# Substitutions in a minibinder against a transcriptional repressor

The starting design is an 81-residue minibinder that lays its first two helices against an arginine-rich surface of a transcriptional repressor, whose sequence here may be a single domain. All structures and binding effects below are inferred by computation, and none is measured.

Target sequence: MSRPHSSGSGRSTRSLPAGQPAAQPAVRDLSEGMAARGRRPTAQRLVVLEALRGAKRTVTAPELFDQLREDNPLIGRATVFRTLDSLVDAGLAQRFERPGHVYAYAACSSAHHHHLVCTVCNTTIEIDEAALGMLTRELESRHGFTVHHATLDFYGLCERCAQQESA

Starting binder: MSEEEEEEEELFGDLEAIFDDMKEHMEKGTDVEFAEELLEEFERNKRVILKHVKNKEYVRRARRMYRELKEALEEFKRRNR

The two are predicted to dock like this:
């Protein structure tokens, strides 16, 4: 059974000590998100986050583990699973449910918690927060409601997959 | 900090994360097989530390953490059998 999630945020870049390249956004995001949760931003957790960000689609824990195992022999299946849960808790990843009660994950920027998800190829597109903010304000105004949190994901077909079904 | 010292700190930090994850799972969850997988993963990371890390404090702590996890796993198994 998976555990609850949390959000993270990014801020201005702070340089690493002399002789190192400028800090990568993933390193800063991991450090900030994990510190806020009282957790360590470890090298293995960074590897998992970077792989997730590079996927550009939702991936399951086994898929990500298979991707990582050749170059990262010390990162086990359980650690990938637990790290993905920790990233969700820190707001750096979002969990999605695929058919058959299978959980998949995508990286989450500090500005977005919502996606369009293709049900065939699992491609994800982040939804512009401004457009969702307008919807939220409309609902608040119409119903006299105060929205503290929203998570909206839309499932359908990307243009390529939709065309393939029509062919 | 030297490159070697930084690498050793990273290895131990990875080990600590596995330790914390296993402890949290045994406190909040019930899946014994998953806890056993975490212990096996801890042991693999510990072996690298015991073999390559020169910092004696890291080595001593790694051994102590492993003993603690093994003891906790036995209790966890009793609760969830």
């Amino acid at each position: 059974m998976s555990r609850p999630h949390s959000s993270g945020s990014g801020r201005s870049t702070r340089s690493l000590p002399a002789g190192q390249p400028a800090a990568q956004p993933a390193v800063r995001d991991l450090s900030e998100g994990m510190a806020a949760r009282g957790r360590r931003p470890t090298a293995q957790r960074l590897v998992v986050l970077e792989a997730l960000r590079g996927a550009k689609r939702t991936v399951t824990a086994p898929e990500l583990f298979d991707q990582l195992r050749e170059d990262n022999p010390l990162i086990g299946r359980a650690t990938v699973f637990r790290t993905l849960d920790s990233l969700v808790d820190a707001g750096l990843a979002q969990r999605f449910e695929r058919p058959g009660h299978v959980y998949a994950y995508a990286a989450c920027s500090s500005a977005h918690h919502h996606h369009l998800v293709c049900t065939v190829c699992n491609t994800t597109i982040e939804i512009d927060e401004a457009a969702l903010g307008m919807l939220t304000r409309e609902l608040e105004s119409r119903h006299g409601f105060t929205v503290h949190h929203a998570t909206l994901d839309f499932y359908g077909l990307c243009e390529r997959c939709a065309q393939q079904e029509s062919a | 900090m030297s490159e070697e010292e930084e690498e050793e700190e990273e290895l131990f930090g990875d080990l600590e994360a596995i330790f914390d994850d296993m402890k949290e799972h045994m406190e909040k969850g019930t899946d014994v097989e998953f806890a056993e997988e975490l212990l096996e993963e801890f042991e693999r990371n510990k072996r690298v530390i015991l073999k390559h890390v020169k910092n004696k404090e890291y080595v001593r702590r790694a051994r102590r953490m492993y003993r603690e996890l093994k003891e906790a796993l036995e209790e966890f198994k009793r609760r969830n059998r």

On binder helix 1, Asp14 hydrogen-bonds to the backbone of target Ala43 and Gln44. Binder Glu16 forms a salt bridge with target Arg40, Asp21 with Arg45, and Glu24 with Arg39 and Arg82.

On helix 2, Glu41 hydrogen-bonds to target Gly76 and Thr79, and Glu37 pairs with target Arg77. Binder Phe34 and Leu38 cover target Ala78, while binder Asn45 and Val48 rest against target Leu74.

## Asp21Gln + Glu41Arg

Predicted affinity falls sharply, and the variant has no reliable placement. Binder Asp21 gives up the charge that pairs with target Arg45, while arginine at 41 cannot accept hydrogen bonds as glutamate does. Either could be responsible. The starting design remains the running best.

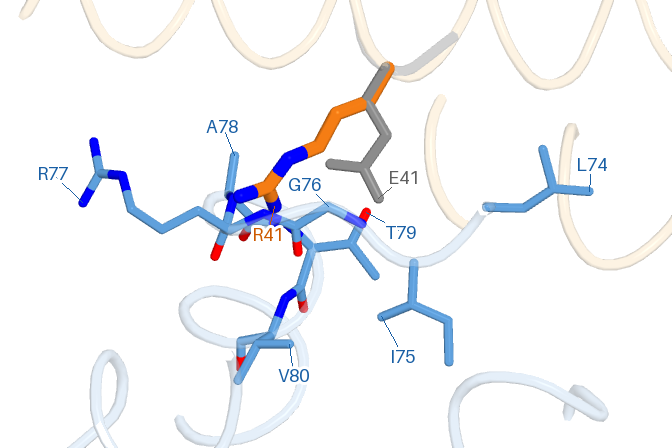
Glu41Arg is overlaid on the earlier pose near target Gly76 and Thr79, with the old side chain gray, the new one orange and target residues blue. The close-ups each come from a single predicted structure, whose polar contacts are dashed; some don't hold up in repeat predictions, and the text doesn't count them.

## Ala17Val + Ile18Leu

Predicted binding is much weaker. Binder Ala17 only grazes target Thr42 and Arg45, whereas valine presses against Arg45. Leucine at 18 keeps a faint contact with target Thr79. The binder shifts and its Glu16 stops packing against target Arg40, possibly because position 17 has little room for a branched side chain.

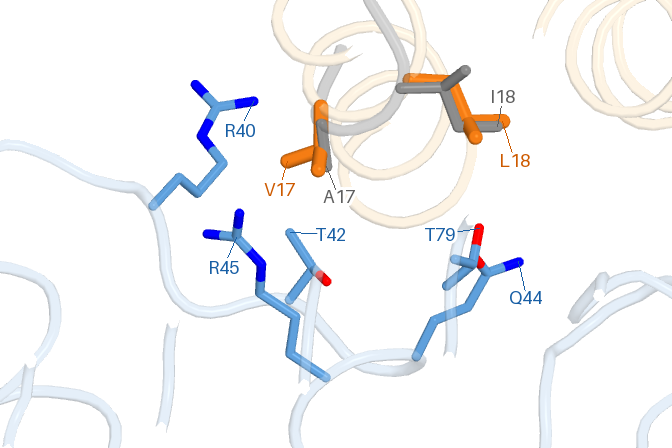
Ala17Val + Ile18Leu appears with target Arg40, Thr42, Gln44, Arg45 and Thr79.

## Asp14Asn + Glu37Tyr

This variant is far inferior by the score, and its docking is uncertain. It neutralizes both the binder acid facing the backbone of target Ala43 and Gln44 and the one paired with target Arg77. Lost charge is a plausible cause, though this pair cannot show where it matters.

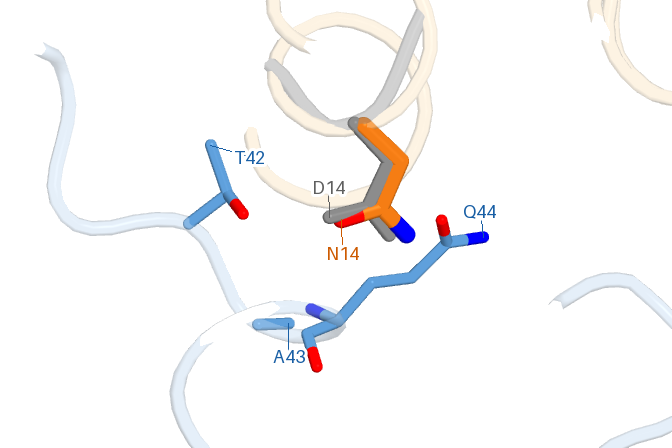
Asp14Asn is overlaid on the earlier pose beside target Thr42, Ala43 and Gln44.

## Glu6Asp + Phe34Ser

Predicted affinity is about unchanged, so the starting design stays. Binder position 6 has no lasting contact either way. Serine abandons the packing of Phe34 against target Ala78, Phe81 and Arg82, while binder Asp21 gains a salt bridge to target Arg39. The ring may be dispensable, or the new bridge may offset its loss.

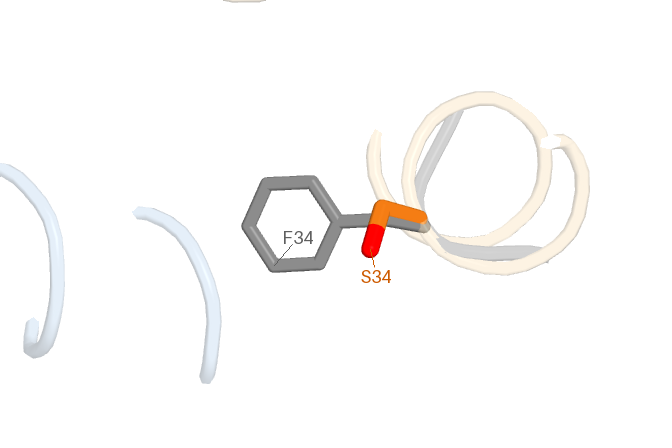
Phe34Ser is shown with the old binder overlaid on the new pose and no target residue near enough to draw.

## Asp14Ala + Glu16Ser

Predicted affinity decreases. Binder Ala14 still touches target Gln44 but loses the backbone hydrogen bonds, and Ser16 still touches target Arg40 without the salt bridge. Packing alone apparently cannot replace this polar chemistry.

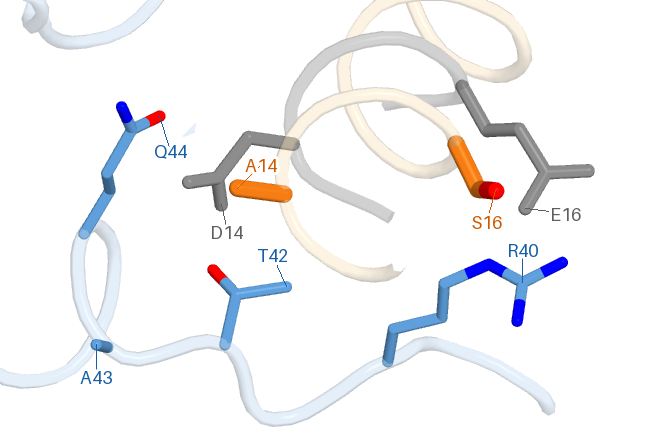
Asp14Ala + Glu16Ser appears with target Arg40, Thr42, Ala43 and Gln44.

## Glu6Gln + Glu37Asp

Predicted affinity rises, and this variant becomes the running best. Binder position 6 still makes no persistent contact, and the shorter Asp37 loses the salt bridge to target Arg77. The contacts do not explain the gain, but they suggest that this bridge is optional.

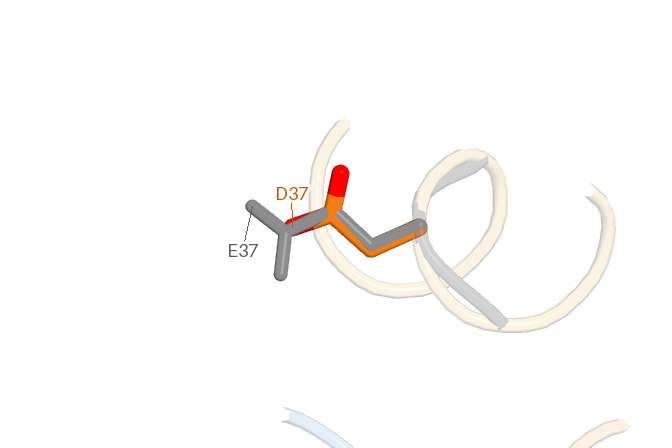
Glu37Asp is shown with the old binder overlaid on the new pose and no target residue within drawing range.

## Phe34Met + Glu41Arg

The pair is predicted to destabilize the complex severely, leaving no dependable pose. Since an earlier variant tolerates losing binder Phe34, suspicion falls on Arg41. It replaces an acceptor for the backbone of target Gly76 and Thr79 with a long cation, near an already positive surface.

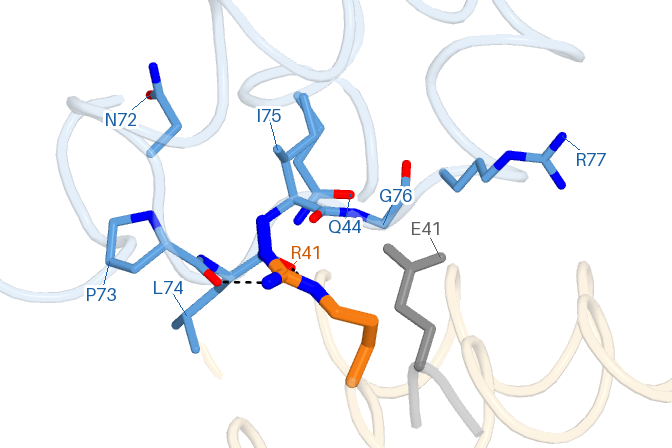
Glu41Arg appears with target Gln44 and the stretch from Asn72 to Arg77.

## Glu7Arg + Asp14Asn

Predicted binding is far weaker. Neither residue at binder position 7 steadily engages the target. Asn14 keeps its hold on target Gln44 but loses the hydrogen bonds that Asp14 makes in the running best to target Thr42 and the Ala43 backbone. Ala43 begins a helix, where exposed backbone NH groups probably favor a carboxylate over a neutral amide.

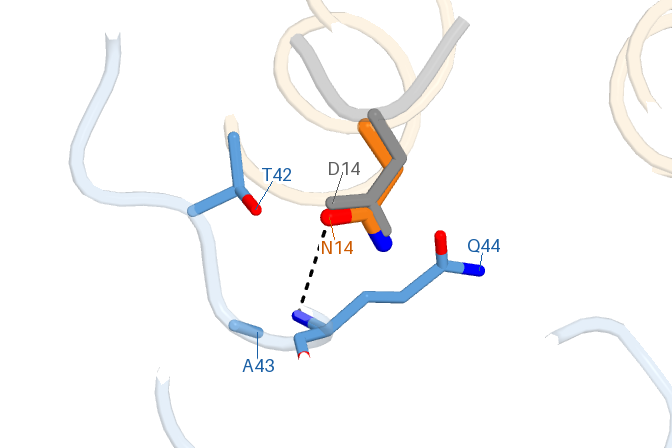
Asp14Asn appears beside target Thr42, Ala43 and Gln44.

## Gly13Asn + Ala17Gly

Predicted affinity increases, and both substitutions join Gln6 and Asp37 in the running best. Where binder Gly13 only brushes the target, asparagine lies against target Arg40 and hydrogen-bonds to it and to the Pro41 backbone. Binder Gly17 keeps the same marginal contacts as alanine. Asn13 offers the more visible explanation, but neither substitution is tested alone.

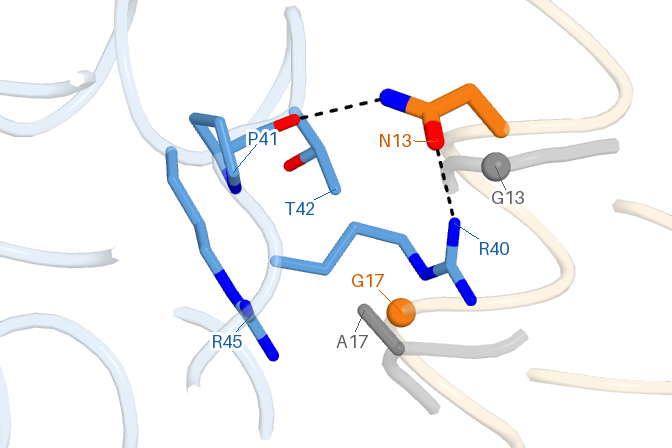
Gly13Asn + Ala17Gly appears with target Arg40, Pro41, Thr42 and Arg45.

## Glu7Ser + Ile18Leu

Predicted binding holds about level, and neither substitution is kept. Binder position 7 remains disengaged, and Leu18 skims target Thr79 where isoleucine also skims Gln44. This tolerance points toward valine as the problem in Ala17Val + Ile18Leu, although the background differs.

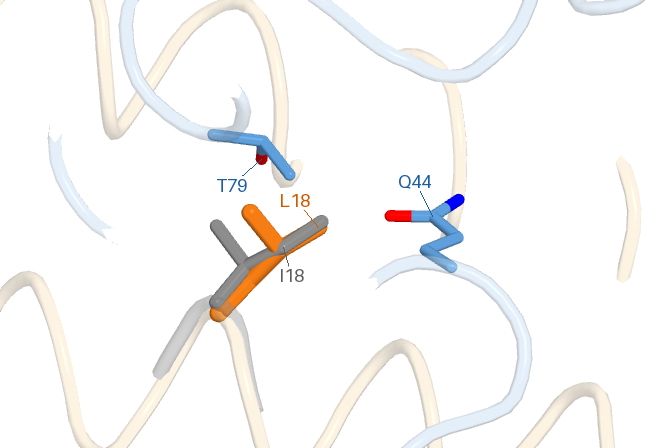
Ile18Leu appears near target Gln44 and Thr79.

## Glu7Asn + Asp21Thr

Predicted affinity falls steeply, with no trustworthy binding geometry. In the running best, binder Asp21 bridges target Arg45 and Arg82, which neutral threonine cannot do electrostatically. Because position 7 lacks a steady contact, losing Asp21 is the likelier cause.

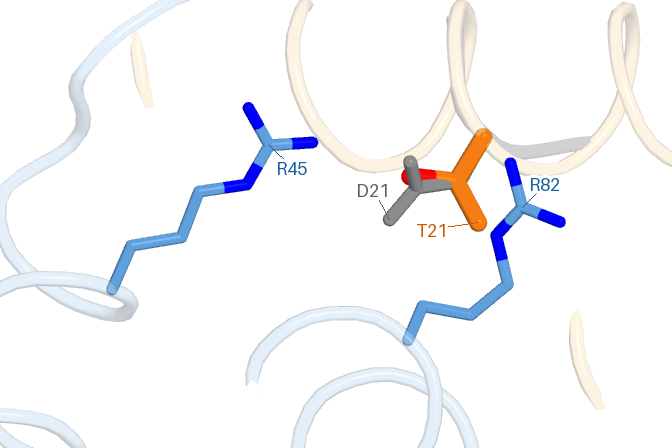
Asp21Thr is overlaid on the earlier pose with target Arg45 and Arg82.

## Asp21Leu + Glu41Gly

By the score, this variant is far inferior, and its placement is unresolved. Leucine offers no charge to target Arg45 and Arg82, and glycine has no side chain to reach target Gly76 and Thr79. Each binder helix probably loses an anchor.

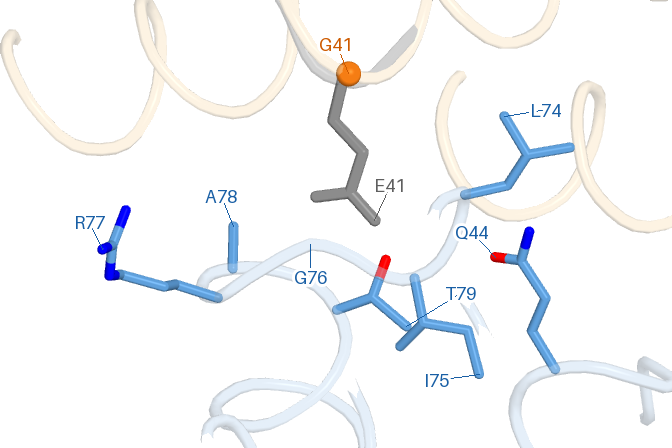
Glu41Gly is overlaid on the earlier pose with target Gln44 and Leu74 through Thr79.

## Asp14Asn + Phe34Tyr

Predicted affinity decreases greatly. The contacts do not show why: binder Asn14 retains the backbone bonds to target Ala43 and Gln44, and Tyr34 covers the same residues as phenylalanine. Still, every variant carrying Asp14Asn fares much worse, suggesting that the charge itself matters.

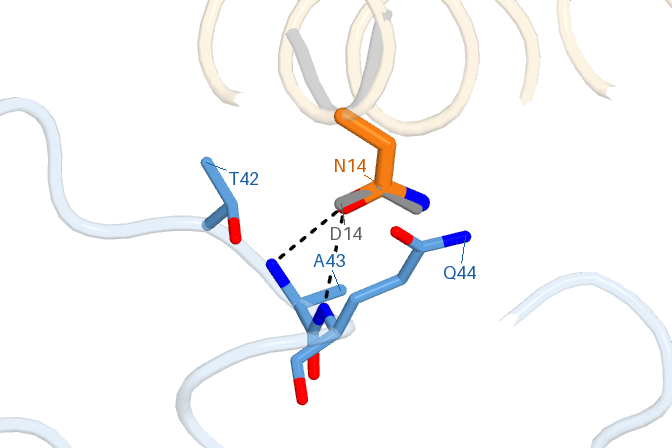
Asp14Asn is drawn with target Thr42, Ala43 and Gln44.

## His25Trp + Glu41Thr

These substitutions are predicted to destabilize the complex greatly, and no convincing pose emerges. Threonine is probably too short to reproduce the bonds from binder Glu41 to target Gly76 and Thr79. Tryptophan may also crowd target Arg82, which binder His25 only grazes.

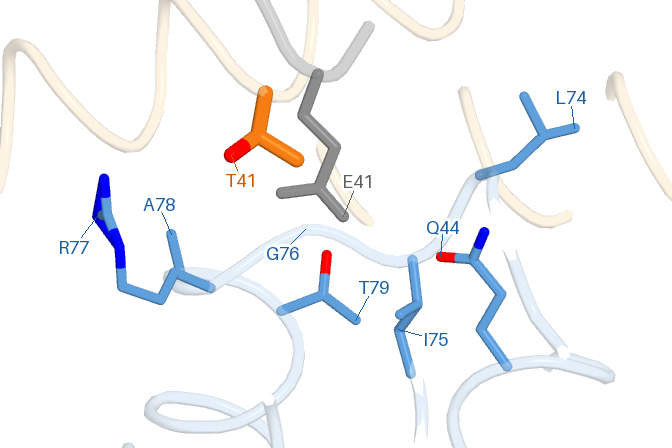
Glu41Thr appears with target Gln44 and Leu74 through Thr79.

## Glu16Asp + Asp21Trp

Predicted binding is much weaker, and the binder cannot be placed reliably. Asp16 keeps its charge but has less reach toward target Arg40. Tryptophan at 21 seems the greater disruption, putting a bulky neutral ring where a small acid pairs with target Arg45 and Arg82.

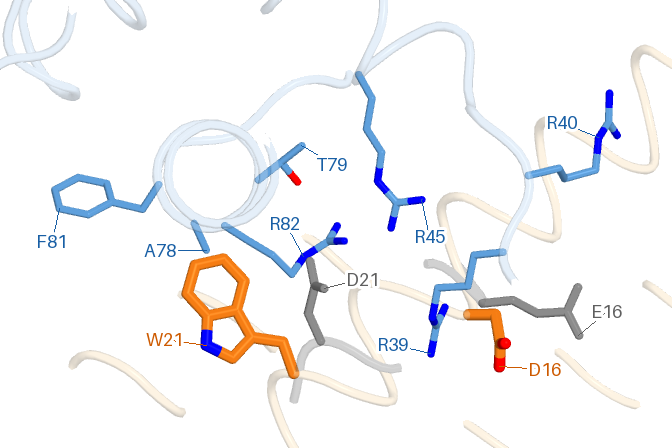
Glu16Asp + Asp21Trp appears with target residues including Arg39, Arg40, Arg45 and Arg82.

## Gln6Leu + Glu24Asp

Predicted affinity hardly moves, and the running best stands. Binder Leu6, like glutamine, makes no lasting contact. Asp24 keeps the salt bridge and packing with target Arg82 but loses the bridge to Arg39, which therefore seems expendable.

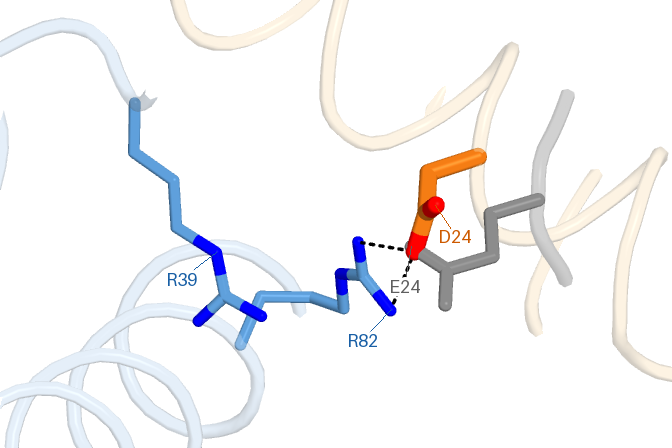
Glu24Asp appears with target Arg39 and Arg82.

## The final design and what the predictions favor

The overall best carries Glu6Gln + Gly13Asn + Ala17Gly + Glu37Asp. Its predicted binding is far stronger than that of the starting design, and its interface is modelled with confidence.

Final binder: MSEEEQEEEELFNDLEGIFDDMKEHMEKGTDVEFAEDLLEEFERNKRVILKHVKNKEYVRRARRMYRELKEALEEFKRRNR

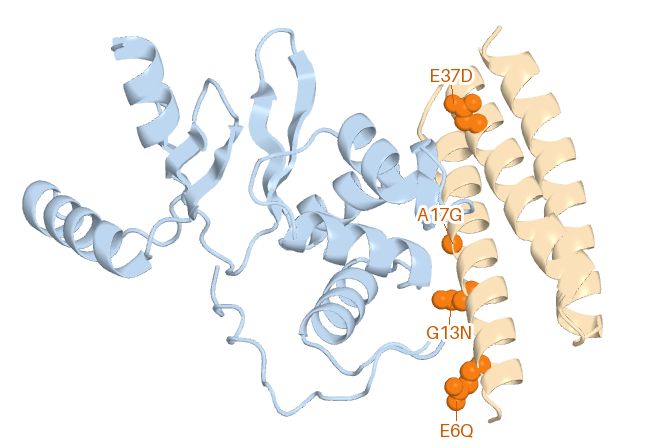
The whole complex shows the target in pale blue and the binder in pale orange, with side chains that differ from the start as orange spheres.

The predictions favor a binder anchored by acids: Asp14 at the start of the target's Ala43 helix, Asp21 between target Arg45 and Arg82, and Glu41 against target Gly76 and Thr79. Every variant replacing one of these fares worse, though always alongside a second substitution.

Around them, the favored design surrounds target Arg40 with binder Asn13, Glu16 and Asp20, keeps position 17 tiny, and offers target Arg82 an acid of either length at 24. Binder Phe34, Leu38 and Val48 supply nonpolar packing, and Asn45 hydrogen-bonds to target Gln44 and Leu74. Of these last four binder positions only 34 is varied, and its ring appears replaceable, as does a salt bridge from position 37. The predictions argue against neutralizing or reversing the anchoring charges and, more tentatively, against adding bulk at 17.